Designing a minibinder against ribosome-binding factor A

Ribosome-binding factor A is a small bacterial protein that helps the small ribosomal subunit mature. The site considered here spans an early helix rich in arginine, the neighbouring strands and a helix near the C-terminus.

Target sequence: MKEETQRQKKINRQLQRDLGEMLQQDGSAIHSGVMFTVTQVRVTADLSIARVYLSLFPADDPEAIVAKVNDAAGELRYNLGKRVRHQLRKVPELHFYLDDSLDYIEKIEDKLNED

The binder is a helical protein of 94 residues, and it starts as: SREEVRRIASRIKDREVLERVARVARRFAKIEDEQLLLNAFYALLAYAVKEAYEQSGDESVFDLYGELIKDGRDPEAVRRFFEEMAEEAEKLLN

Computed backbone of the complex, before any changes:
Amino acid sequence: MKEETQRQKKINRQLQRDLGEMLQQDGSAIHSGVMFTVTQVRVTADLSIARVYLSLFPADDPEAIVAKVNDAAGELRYNLGKRVRHQLRKVPELHFYLDDSLDYIEKIEDKLNED
Amino acid sequence: SREEVRRIASRIKDREVLERVARVARRFAKIEDEQLLLNAFYALLAYAVKEAYEQSGDESVFDLYGELIKDGRDPEAVRRFFEEMAEEAEKLLN
């Protein structure tokens, strides 16, 4: 289990909400007909990178769609910057990954069992 | 809203999936850590909507997703979502 600082956790929550809303509103410009869900965000300690995990549905080729999102990452980062410029000193680079929702649910349950 | 949650749950026809959703929602409602609570919210909402669409073919579930995702800004709304999802899934199982 990765130990994140309170600052990292706060930024993770901020970015998850903001990126989720951005993709809900604008994801069709990247790939139409897909529901984009940001299931998790993990920023690095130095805030240089945010790893963004996506559930995509429906998707015949989800890896190809994630590749398209990564191709748009610079544009997404620019738009994210406009939303968070008063809250963060630094806007991280965005790296997007595919996340299977059932697998992630199981990981959350495993984490709850450790407590 | 509860009606939106009920509509998603009613589209999940596989009883094993409904049982999982009910059990997971009950457990996730009790998460105290807000980061984990938020992660859990998006994960279960995405899973439930995906299963509802796959099992029913009803594209209107994506509109319900769009409305419910807004609750993620308010932890109390998220806990209410979990409680309602568990209750609606349990009604369908009984």
């Amino acid at each position: 289990m990765k130990e994140e600082t309170q600052r990292q956790k706060k930024i993770n929550r901020q970015l998850q909400r903001d990126l989720g809303e951005m993709l809900q509103q604008d994801g069709s410009a990247i790939h139409s007909g897909v529901m984009f869900t940001v299931t998790q965000v993990r920023v690095t300690a130095d805030l240089s990178i945010a790893r963004v995990y996506l559930s995509l549905f429906p998707a015949d080729d989800p890896e190809a769609i994630v590749a398209k999102v990564n191709d748009a990452a610079g544009e997404l980062r620019y738009n994210l910057g406009k939303r968070v410029r008063h809250q963060l000193r630094k806007v991280p680079e965005l790296h997007f990954y595919l996340d299977d929702s059932l697998d992630y649910i199981e990981k959350i349950e495993d984490k709850l069992n450790e407590d | 809203s509860r009606e939106e949650v009920r509509r998603i749950a009613s589209r999940i026809k596989d009883r094993e999936v409904l049982e999982r959703v009910a059990r997971v929602a009950r457990r996730f409602a009790k998460i105290e850590d807000e980061q984990l609570l938020l992660n859990a919210f998006y994960a279960l909402l995405a899973y439930a909507v995906k299963e509802a669409y796959e099992q029913s073919g009803d594209e209107s579930v994506f509109d319900l997703y769009g409305e419910l995702i807004k609750d993620g800004r308010d932890p109390e709304a998220v806990r209410r979502f979990f409680e309602e999802m568990a209750e609606e899934a349990e009604k369908l199982l009984n």

The structures and outcomes below are all computed, so treat each effect on binding as a plausible estimate that has not been measured. Each round makes one swap in the working design, meaning the best binder so far.

Round 1. What does L44R do in the binder's third helix? Result: predicted binding is much weaker. Leu44 only grazes the target's Ile105, and with arginine the complex cannot be modelled with confidence. The leucine may matter mainly to the binder's own packing, where a charge would be hard to accommodate.

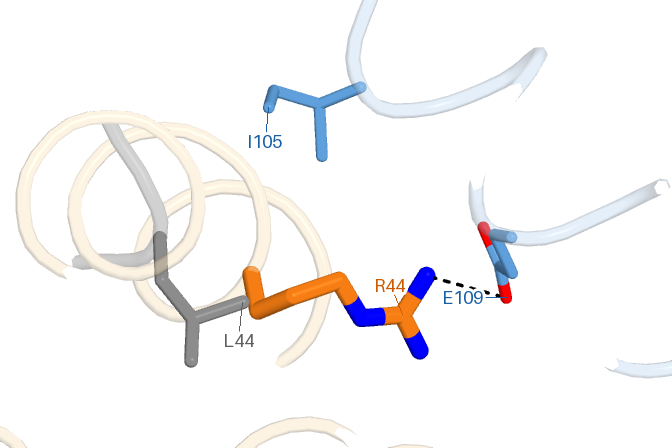
L44R near the target's Ile105 and Glu109, with the old side chain gray, the new one orange and target residues blue. Dashes in these pictures mark polar contacts in a single prediction; the text counts only contacts that most of the models share.

Round 2. How does A40N fare, a turn earlier on that helix? Result: it scores below the working design. The binder's Ala40 rests against the target's Ile108, while the asparagine variant has no reliable placement. A larger, polar side chain probably fits poorly against this hydrophobic spot.

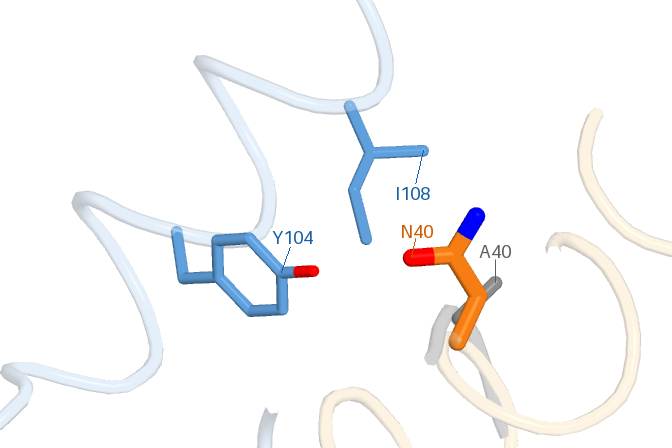
A40N overlaid on the earlier pose, with the target's Tyr104 and Ile108.

Round 3. What happens with L38W, also in the third helix? Result: predicted binding is about the same. Leu38 lies against the target's Arg13 and Gln16, whereas tryptophan leans on Arg17. The binder's Arg20 and Arg27 gain salt bridges, but its Asn39 loses the target's Tyr104 and its Tyr42 loses Gln16. These changes may cancel out, and leucine stays.

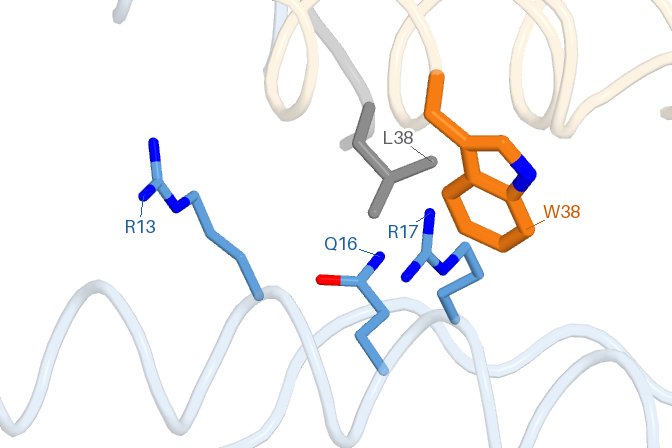
L38W beside the target's Arg13, Gln16 and Arg17.

Round 4. How does Y65R play out in the binder's fourth helix? Result: it is expected to reduce affinity. Tyr65 packs against the target's Met35 and Thr37 and hydrogen bonds to Thr37 and the Phe36 backbone. Arginine leaves the pose uncertain. It can donate hydrogen bonds too, but probably cannot replace a rigid ring lying on these strands.

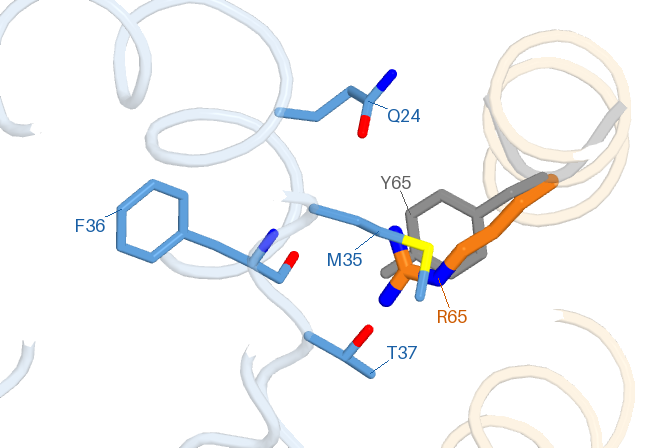
Y65R overlaid on the earlier pose, with the target's Gln24, Met35, Phe36 and Thr37.

Round 5. What about L44K, with lysine in the third helix? Result: it scores far below the working design. As with arginine, no trustworthy pose emerges. Leu44's faint contact with the target's Ile105 hardly explains this, so both results suggest that the binder's own structure needs a nonpolar residue here.

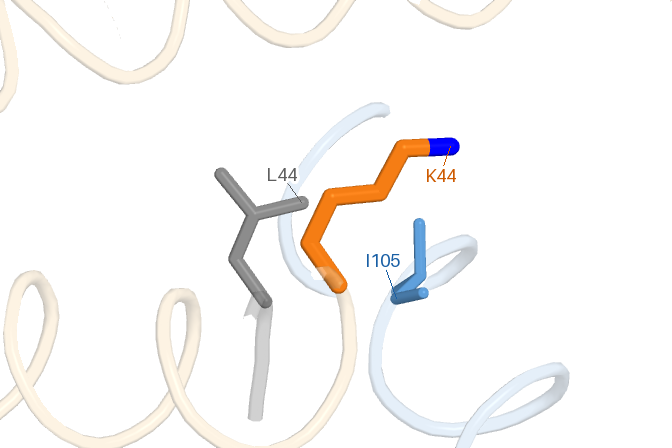
L44K next to the target's Ile105.

Round 6. What comes of R73T in the fourth helix? Result: the swap is expected to hurt. The binder's Arg73 forms salt bridges with the target's Asp18 and Glu21, though it also sits near the positive Arg17 and Arg83. With threonine the placement is doubtful. The salt bridges seem to be worth more than any relief from repulsion.

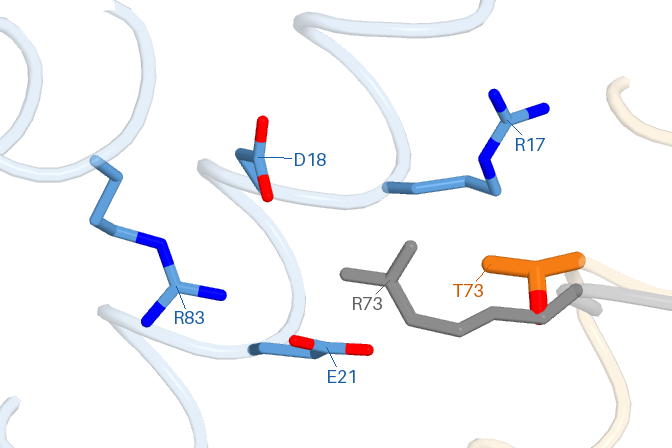
R73T overlaid on the earlier pose, with the target's Arg17, Asp18, Glu21 and Arg83.

Round 7. How does the third helix respond to A43I? Result: predicted binding is weaker. The binder's Ala43 lightly brushes the target's Ser101, Tyr104, Ile105 and Ile108, and isoleucine yields no dependable pose. With so many neighbours, there may be room for little more than a methyl group.

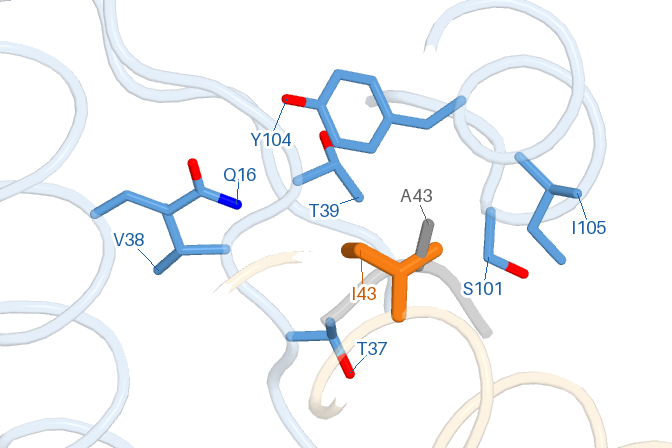
A43I among the target's Thr37, Thr39, Ser101, Tyr104 and Ile105.

Round 8. What is the effect of N39K on the same helix? Result: it scores below the working design. The binder's Asn39 both touches and hydrogen bonds to the target's Tyr104. With lysine the arrangement is uncertain, perhaps because a long, charged chain cannot reproduce the close fit of a short amide.

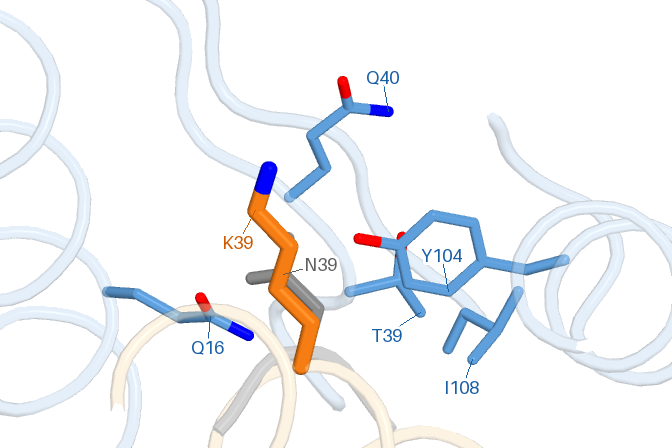
N39K near the target's Gln16, Thr39, Tyr104 and Ile108.

Round 9. What does E34D do at the start of the third helix? Result: it scores level with the working design. Glu34 makes only light contact with the target's Arg13, and aspartate settles against it more closely. Both offer a negative charge beside that arginine, which may explain the tie. Glutamate stays.

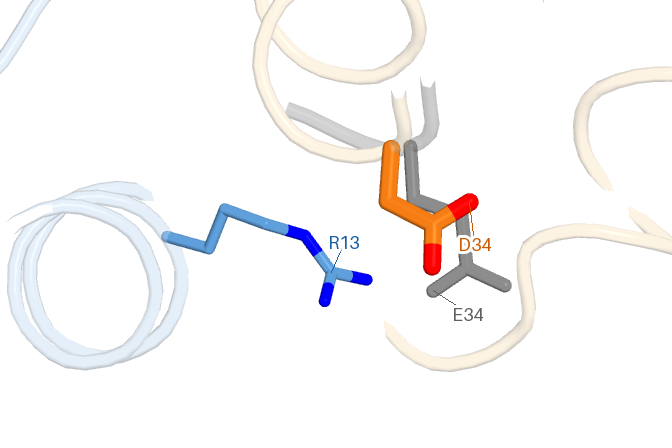
E34D beside the target's Arg13.

Round 10. How does Q35Y fare, one position along? Result: predicted binding is essentially unchanged. Gln35 hydrogen bonds to the target's Gln16 and Arg13 backbone. Tyrosine bonds to Asn12 instead and reaches Lys9, while the binder's Asn39 and Tyr65 each lose a hydrogen bond. It looks like an even exchange, and glutamine stays.

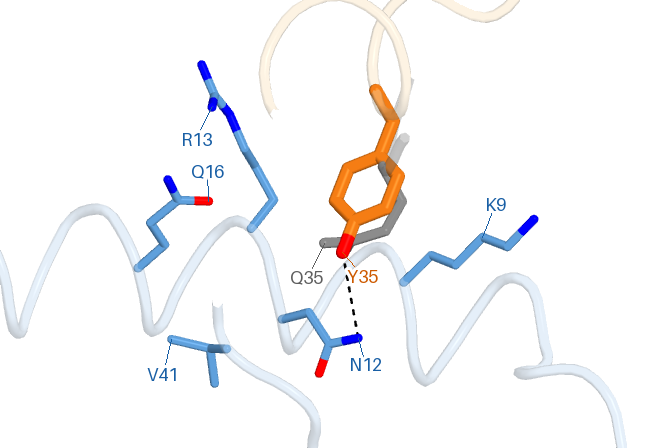
Q35Y with the target's Lys9, Asn12, Arg13 and Gln16.

Round 11. What happens with E34V, where the third helix begins? Result: it is expected to reduce affinity. Glu34 sits by the target's Arg13, but the valine variant cannot be placed reliably. Since aspartate is tolerated, the lost negative charge is a likely cause, though valine also suits helices poorly.

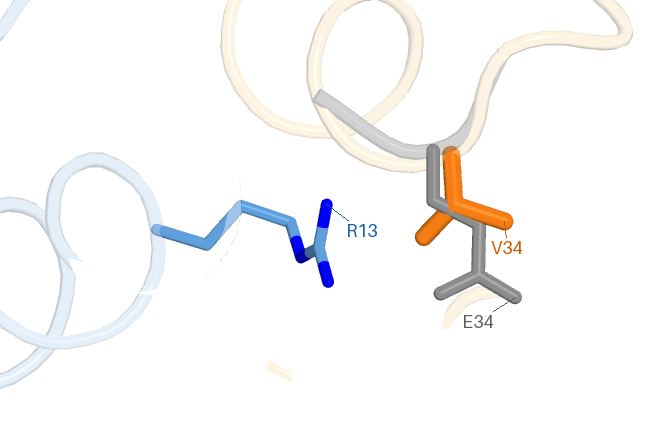
E34V overlaid on the earlier pose, with the target's Arg13.

Round 12. How does E54L play out at the far end of the third helix? Result: predicted binding is much stronger. Old and new side chains both lie against the target's Phe57, but leucine presumably makes a better partner for an aromatic ring than a charged glutamate does. The binder's Leu38 also picks up the target's Arg17, and its Ile69 reaches Gln24. E54L joins the working design.

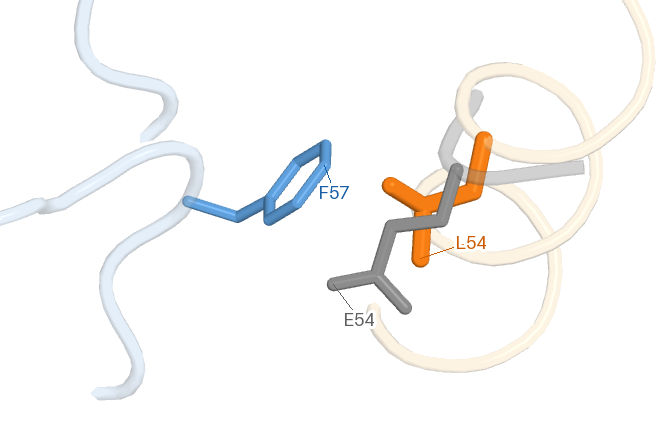
E54L beside the target's Phe57.

Round 13. What about R73Y in the fourth helix? Result: it scores far below the working design. Arg73's salt bridges to the target's Asp18 and Glu21 disappear, and tyrosine merely skims Arg17. The binder's Ile69 also loses the target's Gln24. Together with the threonine result, this points to a need for positive charge here.

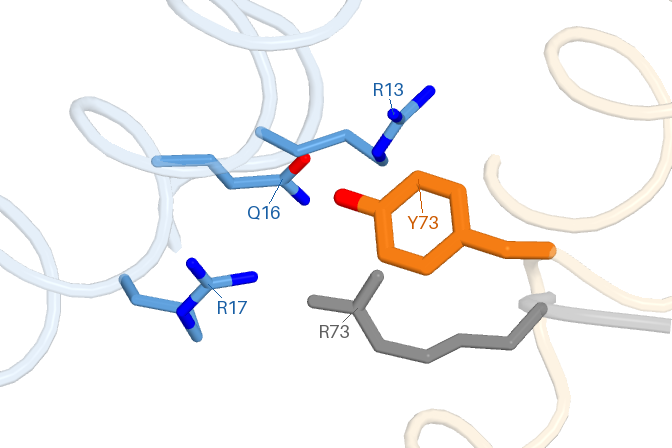
R73Y with the earlier binder overlaid on the new pose, near the target's Arg13, Gln16 and Arg17.

Round 14. What comes of K50D in the third helix? Result: it is expected to hurt badly. The binder's Lys50 rests on the target's Phe57, and aspartate leaves the pose in doubt. Lysine's long hydrocarbon stem can cover a ring, whereas aspartate is short and would probably bring a negative charge up against it.

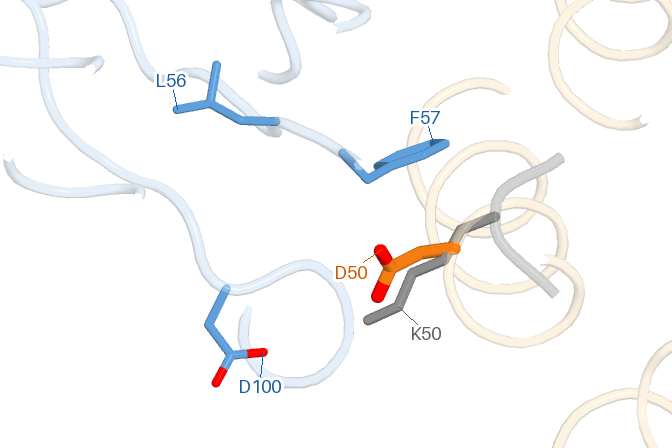
K50D near the target's Leu56, Phe57 and Asp100.

Round 15. How does the fourth helix respond to G66Y? Result: predicted binding is much weaker. Gly66 hardly meets the target's Gln24, while tyrosine presses against it. However, the binder's Tyr65 loses Gln24, its Leu36 loses Lys111, and its Glu34 loses a salt bridge to Arg13. The added bulk may nudge the whole binder out of position.

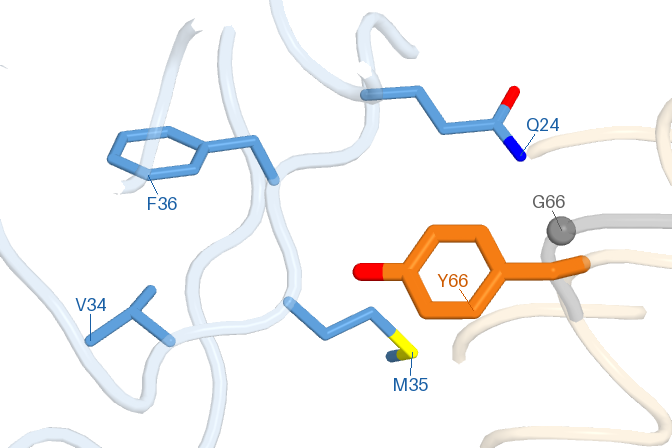
G66Y with the target's Gln24, Val34, Met35 and Phe36.

Round 16. What is the effect of A40I in the third helix? Result: it is expected to reduce affinity sharply. Ala40 sits against the target's Ile108, and isoleucine gives no credible pose. Polar asparagine and nonpolar isoleucine both score below alanine, so size is the likely problem.

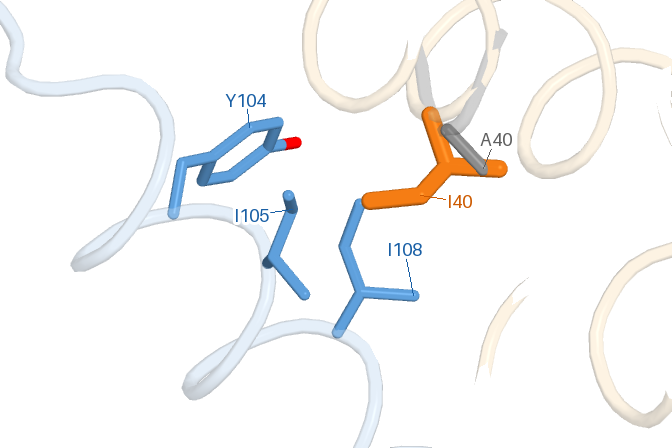
A40I overlaid on the earlier pose, with the target's Tyr104, Ile105 and Ile108.

Round 17. What does P75D do in the binder's fifth helix? Result: it scores far above the working design. Pro75 has no consistent target contact, and aspartate only just reaches the target's Arg17. Elsewhere, the binder's Arg20 gains a salt bridge to the target's Asp103, and Arg20 and Ala43 settle on Ile105, while the binder's Ala46 and Ile69 lose contacts. A negative charge near Arg17 may help, but such light contact does not fully explain the gain. P75D is carried forward.

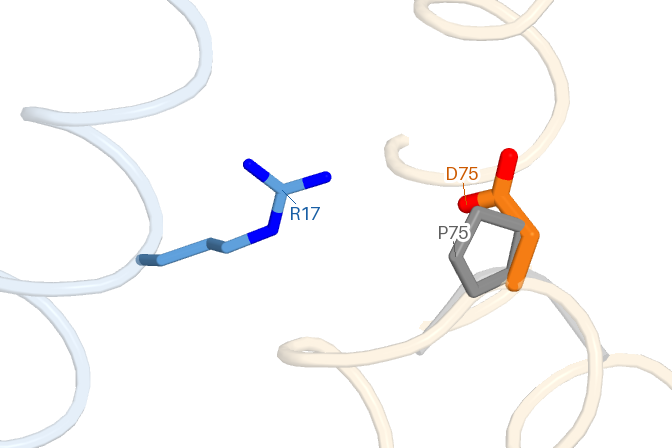
P75D near the target's Arg17.

Round 18. How does R27H fare in the binder's second helix? Result: predicted binding is much weaker. Arg27 forms a salt bridge with the target's Glu109, lies on Leu112 and hydrogen bonds to Asn113. Histidine keeps Leu112 but offers Glu109 a hydrogen bond in place of the salt bridge and misses Asn113. Arginine's reach and charge both appear to count.

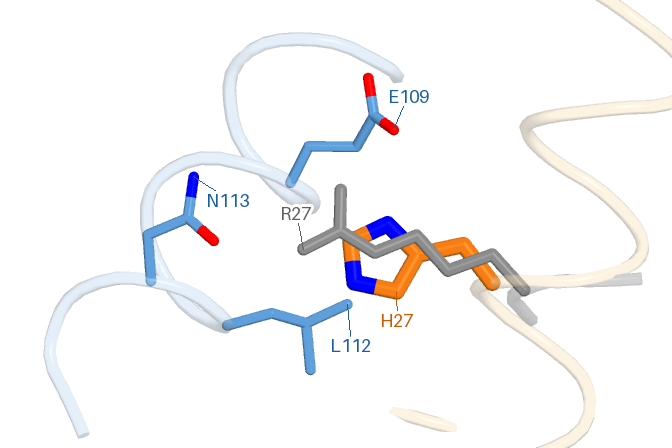
R27H with the target's Glu109, Leu112 and Asn113.

Round 19. What happens with L54M at the end of the third helix? Result: it scores below the working design. Leucine and methionine both touch the target's Phe57, so the contacts alone do not explain the difference. Methionine's greater flexibility may make for a less settled fit.

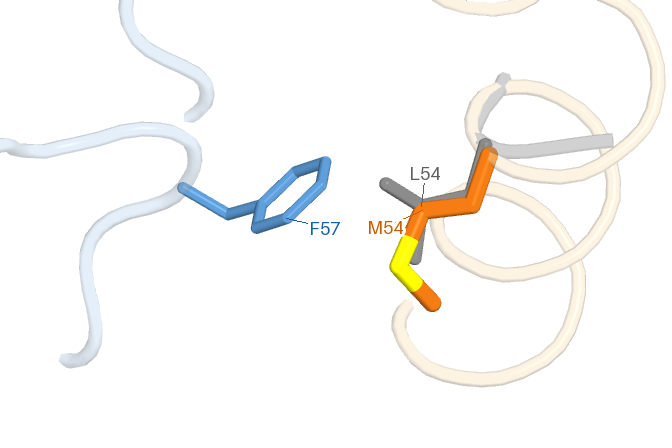
L54M beside the target's Phe57.

The best design overall carries E54L+P75D. It scores far above the starting binder, and its interface is predicted with confidence.

Final sequence: SREEVRRIASRIKDREVLERVARVARRFAKIEDEQLLLNAFYALLAYAVKEAYLQSGDESVFDLYGELIKDGRDDEAVRRFFEEMAEEAEKLLN

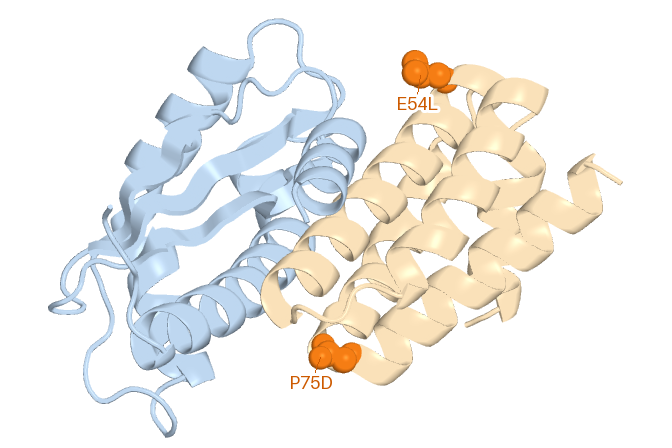
The final complex, with the target pale blue, the binder pale orange and the side chains changed by E54L+P75D as orange spheres.

What does this target want from a binder? The predictions favor nonpolar cover for the target's Phe57 and Met35. The binder's Val49, Lys50, Tyr53, Leu54 and Phe62 supply it, with leucine preferred to glutamate or methionine at 54, and its Tyr65 adds a ring that hydrogen bonds to the strand. Along the target's C-terminal helix, the binder's Val24, Phe28, Ile31, Leu36 and Tyr47 cover Ile105, Ile108 and Leu112 in the model, though those positions are untested.

Around these patches, the predictions favor matched charges: binder arginines at 20, 23 and 27 facing the target's Asp103 and Glu109, another at 73 facing Glu21, and acidic residues at 34 and 75 near the target's Arg13 and Arg17. They also favor keeping asparagine at binder position 39, while 35 and 38 tolerate an aromatic ring without gain. The changes to avoid, by these predictions, are added bulk at 40, 43 or 66, a positive charge at 44, aspartate at 50, and replacing Tyr65, Arg27 or Arg73 with side chains that cannot make their contacts.